# Designing a minibinder against a group II intron maturase domain protein

The target is a bacterial group II intron maturase-specific domain-containing protein.

Target sequence: MHPQSKAKLKSRLKALTGRSNGMGYERRKQKLNEYIRGWIGYYHLANMKRLLLETDEWLRRRIRMCIWKSWKNPKTRISNLIRCGIPKRKAHEWGYTRLGYWRIADSWITHSSMTNERLRVAGYPTLYDEYLKWYPK

Starting binder sequence: QEELREKLLDLVYSSLSFEQYIELLIKMGVLTKEQGKEYIKEYEEIYEKYGDDDDDDNNDKIYEAVLSLKYKALEEAVANQ

Predicted starting complex, target first:
Amino acid sequence: MHPQSKAKLKSRLKALTGRSNGMGYERRKQKLNEYIRGWIGYYHLANMKRLLLETDEWLRRRIRMCIWKSWKNPKTRISNLIRCGIPKRKAHEWGYTRLGYWRIADSWITHSSMTNERLRVAGYPTLYDEYLKWYPK
Amino acid sequence: QEELREKLLDLVYSSLSFEQYIELLIKMGVLTKEQGKEYIKEYEEIYEKYGDDDDDDNNDKIYEAVLSLKYKALEEAVANQ
Repeated sequence: MHPQSKAKLKSRLKALTGRSNGMGYERRKQKLNEYIRGWIGYYHLANMKRLLLETDEWLRRRIRMCIWKSWKNPKTRISNLIRCGIPKRKAHEWGYTRLGYWRIADSWITHSSMTNERLRVAGYPTLYDEYLKWYPK
Repeated sequence: QEELREKLLDLVYSSLSFEQYIELLIKMGVLTKEQGKEYIKEYEEIYEKYGDDDDDDNNDKIYEAVLSLKYKALEEAVANQ
């Protein structure tokens, strides 16, 4: 893979997962799906499984950060954690965390609530899943 | 040893947070509790060094440092066998 292609990919994904643009999560999901489908369609012949798995982990961390930021206050965070299946007592404890956004995105809190499966069912794409469409089995 | 390395590489890119990853390595018996505690300490030191100011460049440095630490733990786990 050409180094500039990887850098361009991450740069675009950063733009789509940035908080400064005011993008809601449904529009973000739409734009991520469009870009990832196009990028993979262009590069699908390259042998790049490890790159895609690594980039997907990083992308999911950015997505978890965006979701946590969108929950804005402890009351909303507690309510959403409960909806994600976190027991009420633990959700109350976690909703008041003082960890920063990037740190929380790599924690028991977001990995227990925003699992890979829940993100997938919610419609968040991954590069690897899109890549596999070209190589089913 | 190569089979273990491949299994651990899969865990590096799994759905686990760093702390979950270290806890799993301890449960698998490929790291000692003492080794795991040291990796958790190094993980915490990464955030002390870079802070938590939600800057994209800073976040990338943290991500790379954490990934490097996952590989360091993987190599020690392989060496323990």

Every structure and every effect on binding here is a computational judgment of a modelled interface, not a measurement.

## Round 1: Y43I

Q: What happens when isoleucine replaces Y43 in the binder's third helix?

A: The change is predicted to be tolerated, and the starting design remains the incumbent. Y43 hydrogen-bonds to the side chain and backbone of target D106, whereas isoleucine finds no lasting partner. A new salt bridge from binder E44 to target R103 may compensate.

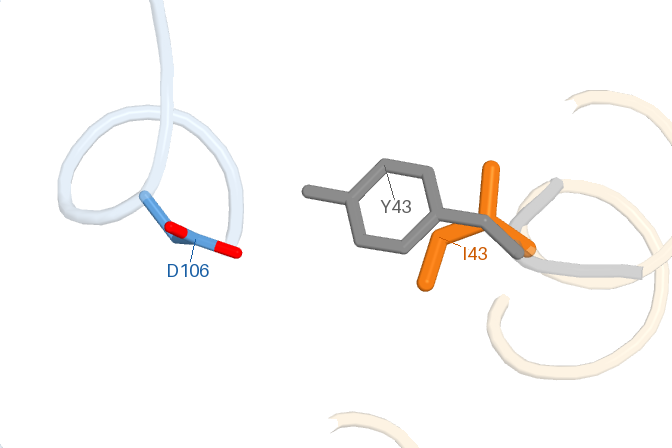
Y43I beside target D106, with the old side chain gray, the new one orange and target residues blue. In every panel, a dashed line is a polar contact in that particular model; the text counts only contacts that most of the models share.

## Round 2: D60E

Q: Does lengthening this acid in helix 4 matter?

A: Predicted affinity holds steady, so D60 stays. Glutamate trades a salt bridge with target K14 for one with K10, and touches and hydrogen-bonds to target W58. Either acid apparently finds a lysine.

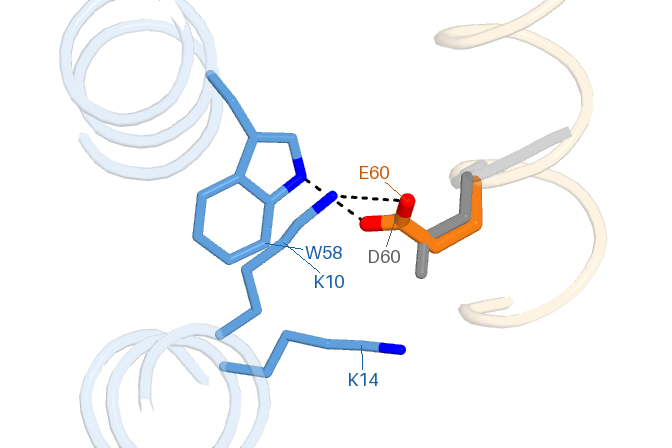
D60E with target K10, K14 and W58.

## Round 3: L67N

Q: How does a polar asparagine fare in place of this helix 4 leucine?

A: It is predicted to be tolerated but is not adopted. Leucine only grazes target E54 and asparagine makes no stable contact, so little seems at stake.

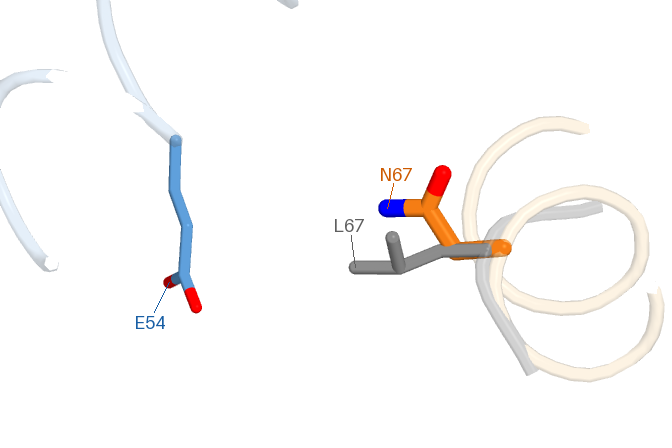
L67N near target E54.

## Round 4: Y43N/Y63L

Q: What if tyrosines in helices 3 and 4 become asparagine and leucine?

A: Predicted affinity decreases sharply, and both changes are dropped. N43 loses the hydrogen bonds to target D106, while L63 keeps target W58 but leaves W102. Since Y43I is tolerated, suspicion falls on the missing ring at 63, though neither change is isolated.

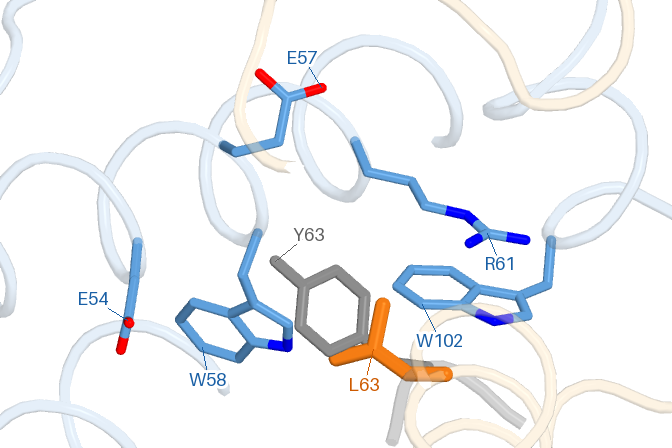
Y63L among target E54, E57, W58, R61 and W102.

## Round 5: Y47F

Q: What follows from removing this hydroxyl in helix 3?

A: Its removal is predicted to be severely damaging, so Y47 stays. Phenylalanine lies against target R103 and D106 but cannot hydrogen-bond to R61. The backbones of binder S17 and F18 also lose their bonds to target H111 and D106, suggesting that the hydroxyl helps seat the wider interface.

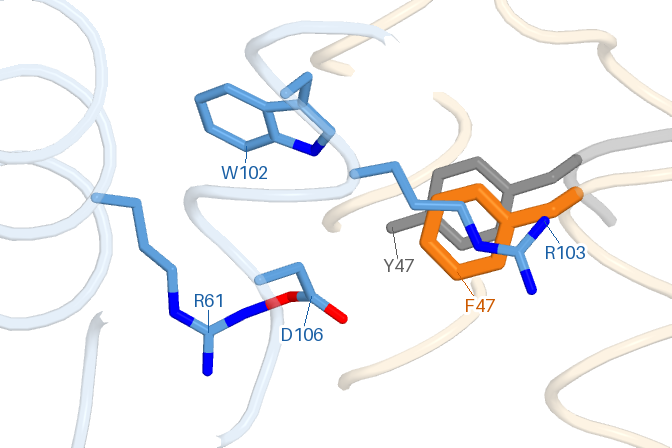
Y47F with target R61, W102, R103 and D106.

## Round 6: L9F/L16I

Q: Suppose a helix 1 leucine becomes aromatic and one in the following loop becomes isoleucine?

A: The pair is predicted to diminish binding and is discarded. F9 meets target R50 more fully than leucine does, and position 16 still only brushes the target. Neighbouring binder S17 loses its contact with target D106 and its backbone bond to H111, so a disturbed loop may be responsible.

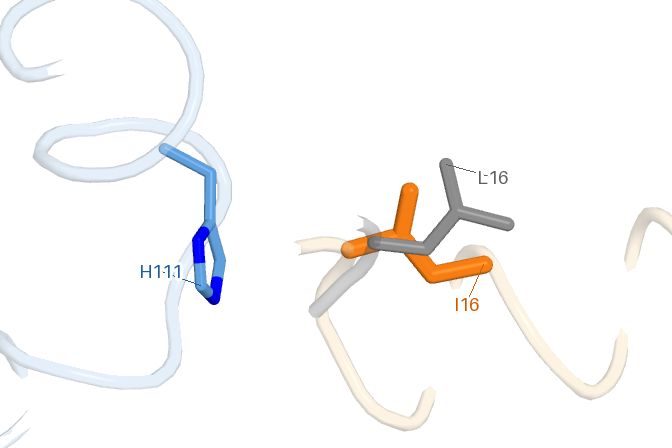
L16I near target H111.

## Round 7: N59S

Q: What does a smaller polar residue do here in helix 4?

A: Predicted affinity decreases steeply, and N59 is retained. Serine still touches target W102, but the hydrogen bond from its backbone is gone. Binder S15, S17 and E19 lose contacts too, hinting that asparagine helps set the binder's orientation.

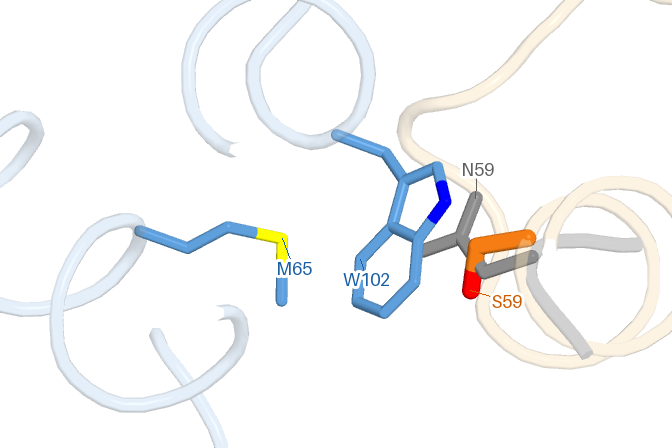
N59S with target M65 and W102.

## Round 8: Y63F

Q: What follows from removing this hydroxyl in helix 4?

A: Predicted affinity increases, and Y63F enters the incumbent. The ring keeps target W58 and W102 and adds contact with E57. Tyrosine's hydroxyl has no hydrogen-bond partner on the target, so a plain ring probably suits these tryptophans better.

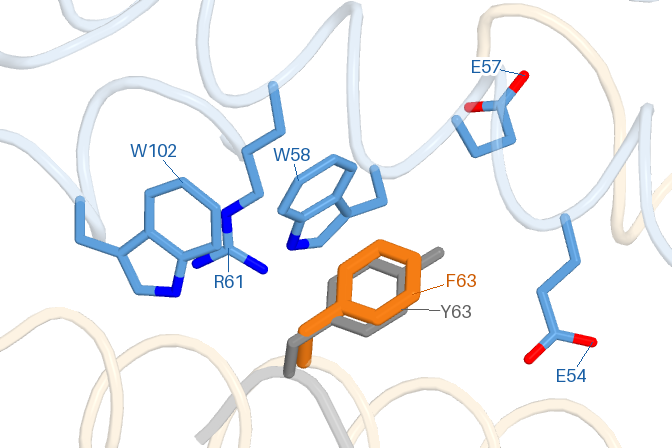
Y63F among target E54, E57, W58, R61 and W102.

## Round 9: E23D/D52S

Q: How about shortening an acid in helix 2 and removing one from the loop before helix 4?

A: Predicted binding is much the same, and the incumbent stands. Either acid at 23 rests against target W108. D52 only skims target G100 and R103 in the incumbent, so serine's lack of contact seems to cost little.

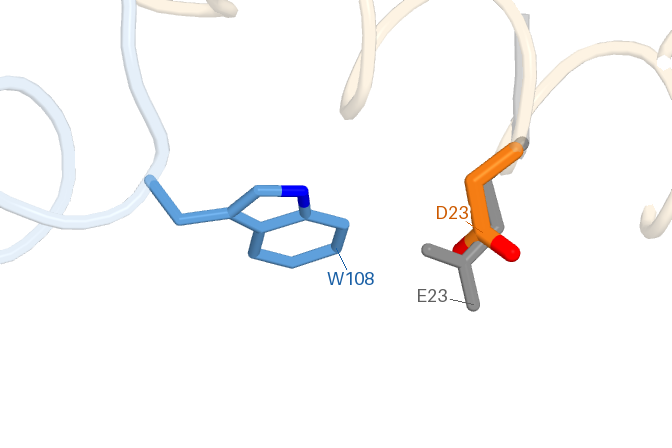
E23D beside target W108.

## Round 10: Y13F/S15D

Q: What if helix 1 loses a hydroxyl while the following loop gains an acid?

A: Together they are predicted to boost binding, and both are carried forward. F13 preserves tyrosine's contacts with target L53 and E54. Where S15 touches target N116 and bonds to H111 through its own backbone, D15 forms a salt bridge with target R64, hydrogen-bonds to H111 and the N116 backbone, and nestles against T115 and N116. Binder S17 loses its backbone bond to target H111. The new charge pair is a plausible cause of the gain, but neither change is tested alone.

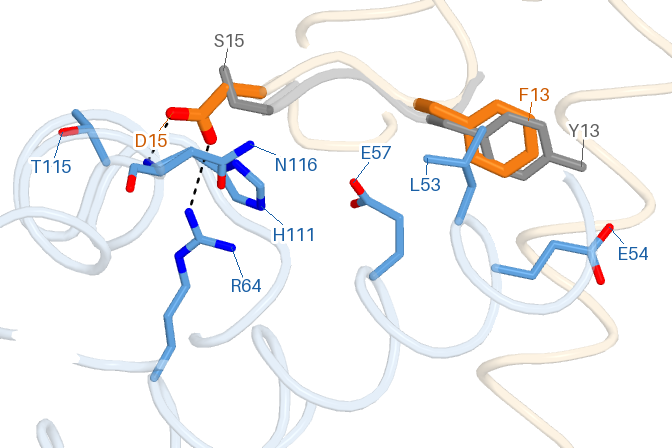
Y13F/S15D with target L53, E54, R64, H111, T115 and N116.

## Round 11: D15Q/Y47K

Q: How does a neutral amide in that loop combine with a lysine in helix 3?

A: The combination is predicted to be highly damaging and is rejected. Q15 keeps hydrogen bonds to target H111 and N116 but loses the R64 salt bridge. K47 contacts target W102 and R103, gives up the R61 bond, and brings positive charge near arginines. Either change could be to blame.

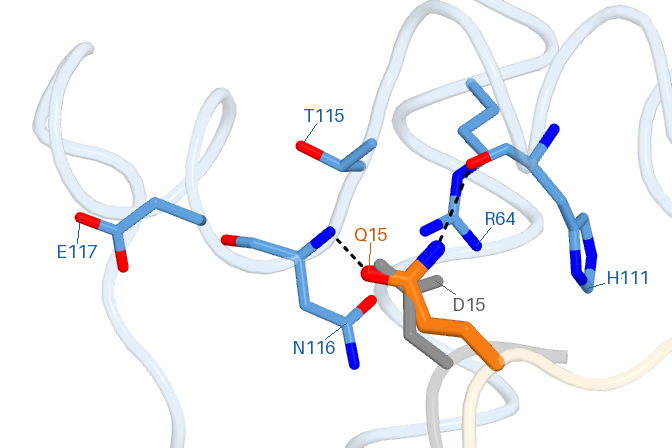
D15Q with target R64, H111, T115, N116 and E117.

## Round 12: L16Y

Q: Does an aromatic ring in the loop after helix 1 make a difference?

A: Predicted affinity stays level, and L16 remains. Both side chains only brush target H111.

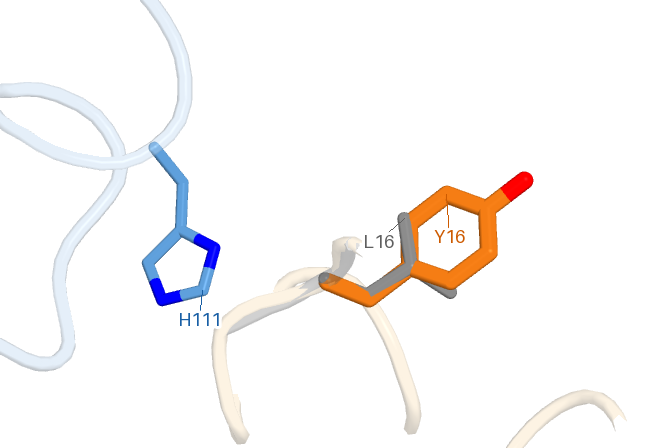
L16Y near target H111.

## Round 13: D56E

Q: What about a longer acid early in helix 4?

A: It is predicted to be tolerated, without displacing the incumbent. Both acids form a salt bridge with target R62, whose flexible side chain can presumably accommodate either length.

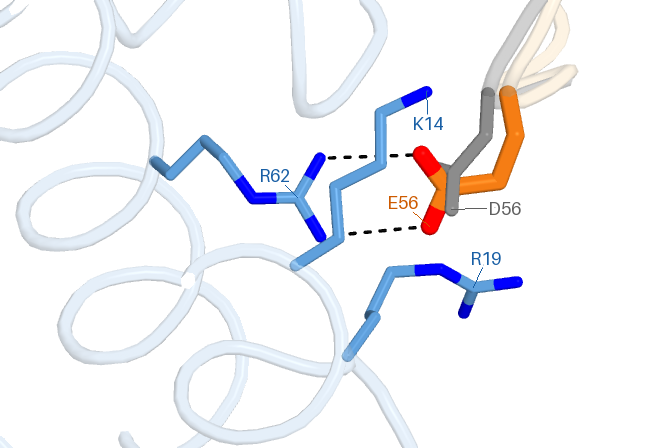
D56E with target K14, R19 and R62.

## Round 14: S68E

Q: What does extra negative charge later in helix 4 do?

A: Predicted binding hardly moves, so S68 stays. Neither residue holds a target contact, and charge without a partner appears to add nothing.

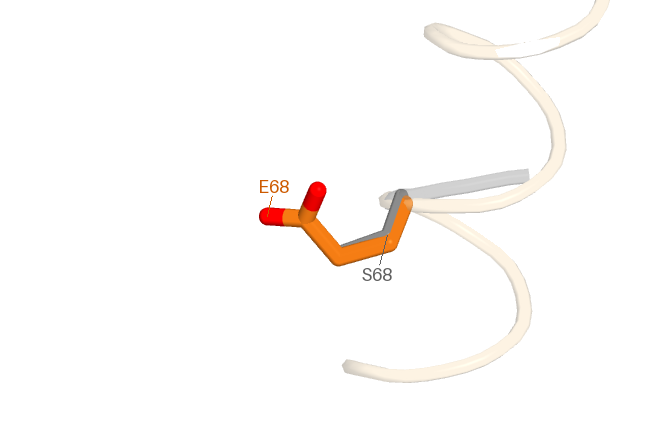
S68E, with no target residue close enough to draw.

## Round 15: E48K

Q: And reversing a charge in helix 3?

A: The reversal is predicted to be tolerated but is not kept. Unlike its binder neighbour Y47, position 48 has no lasting target contact with either side chain.

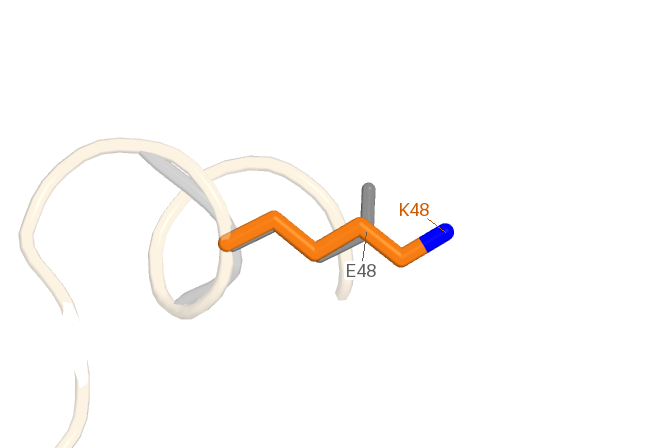
E48K, with no target residue near enough to show.

## Round 16: Q1N

Q: Does shortening the binder's first residue matter?

A: Predicted affinity is essentially unchanged, as is the incumbent. Neither amide engages the target, and binder E23 slips from target W108 at no evident cost.

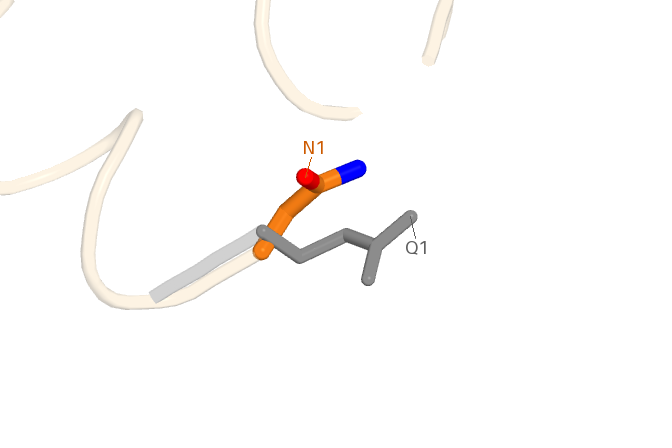
Q1N, with no target residue in drawing range.

## Round 17: Y47F/F63A

Q: What if phenylalanine in helix 3 comes with alanine in helix 4?

A: The pair is predicted to diminish binding greatly and is dropped. F47 again loses the bond to target R61, while A63 leaves target E57 and scarcely reaches W58 and W102. Y47F alone is already very damaging in the predictions, so alanine's share is unclear.

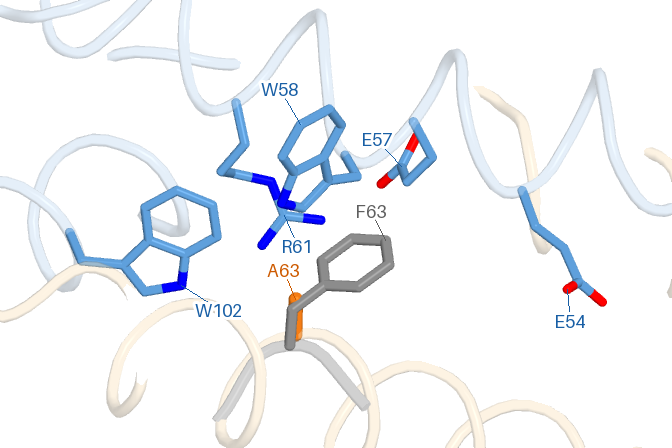
F63A among target E54, E57, W58, R61 and W102.

## Round 18: L16Y/E76Q

Q: How does the loop tyrosine fare alongside a neutralized acid late in helix 4?

A: Both are predicted to be tolerated, and neither is adopted. Position 16 still only grazes target H111, and 76 stays out of steady contact.

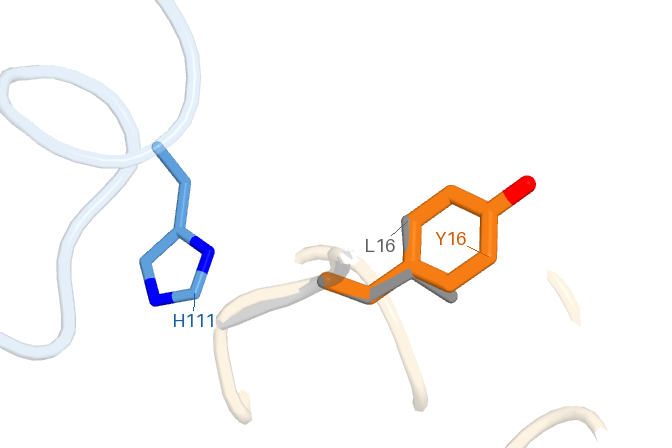
L16Y beside target H111.

## Round 19: L16Y/D56E

Q: What happens when these individually neutral changes meet?

A: Predicted affinity remains about the same, and the incumbent holds. Y16 skims target H111 and E56 preserves the salt bridge to target R62, as each does alone.

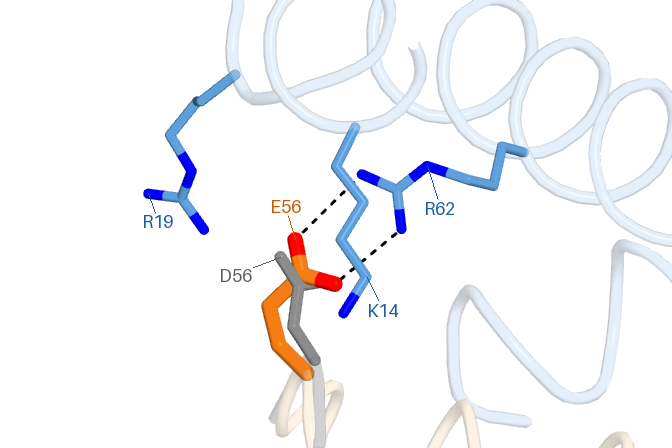
D56E near target K14, R19 and R62.

## The final design: Y13F/S15D/Y63F

The best design comes from round 10, with a confidently modelled interface and higher predicted affinity than the start.

Final sequence: QEELREKLLDLVFSDLSFEQYIELLIKMGVLTKEQGKEYIKEYEEIYEKYGDDDDDDNNDKIFEAVLSLKYKALEEAVANQ

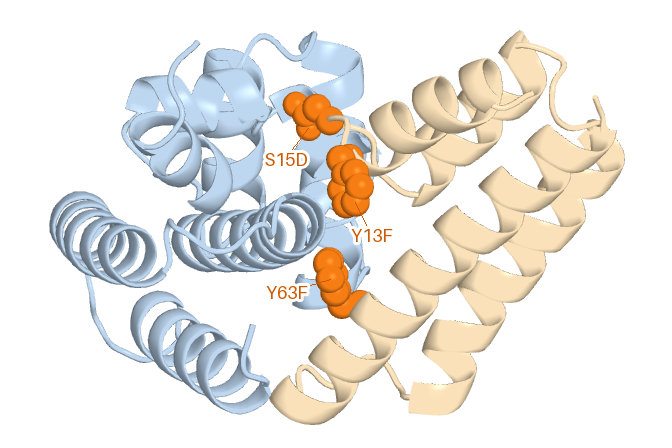
The final complex, with the target pale blue, the binder pale orange and the Y13F/S15D/Y63F side chains as orange spheres.

## What this target wants from a binder

The predictions favor phenylalanine at binder position 63, against target W58 and W102, but tyrosine at 47, where the hydroxyl reaches target R61. The same substitution thus cuts both ways, apparently according to what the hydroxyl does. They also favor asparagine at 59 against target W102, and the pairing of aspartate at 15, by target R64 and H111, with phenylalanine at 13, by target L53 and E54.

Acids of either length serve at binder positions 56 and 60, facing the target's basic residues. Changes at 1, 48, 68 and 76, away from the contacts, bring no predicted gain, and even hydrogen-bonded Y43 can give way to isoleucine.

The predictions argue against removing the hydroxyl at 47 or shrinking 59 to serine. On the weaker evidence of paired changes, they also disfavor a nonaromatic residue at 63, glutamine at 15, and L9F/L16I.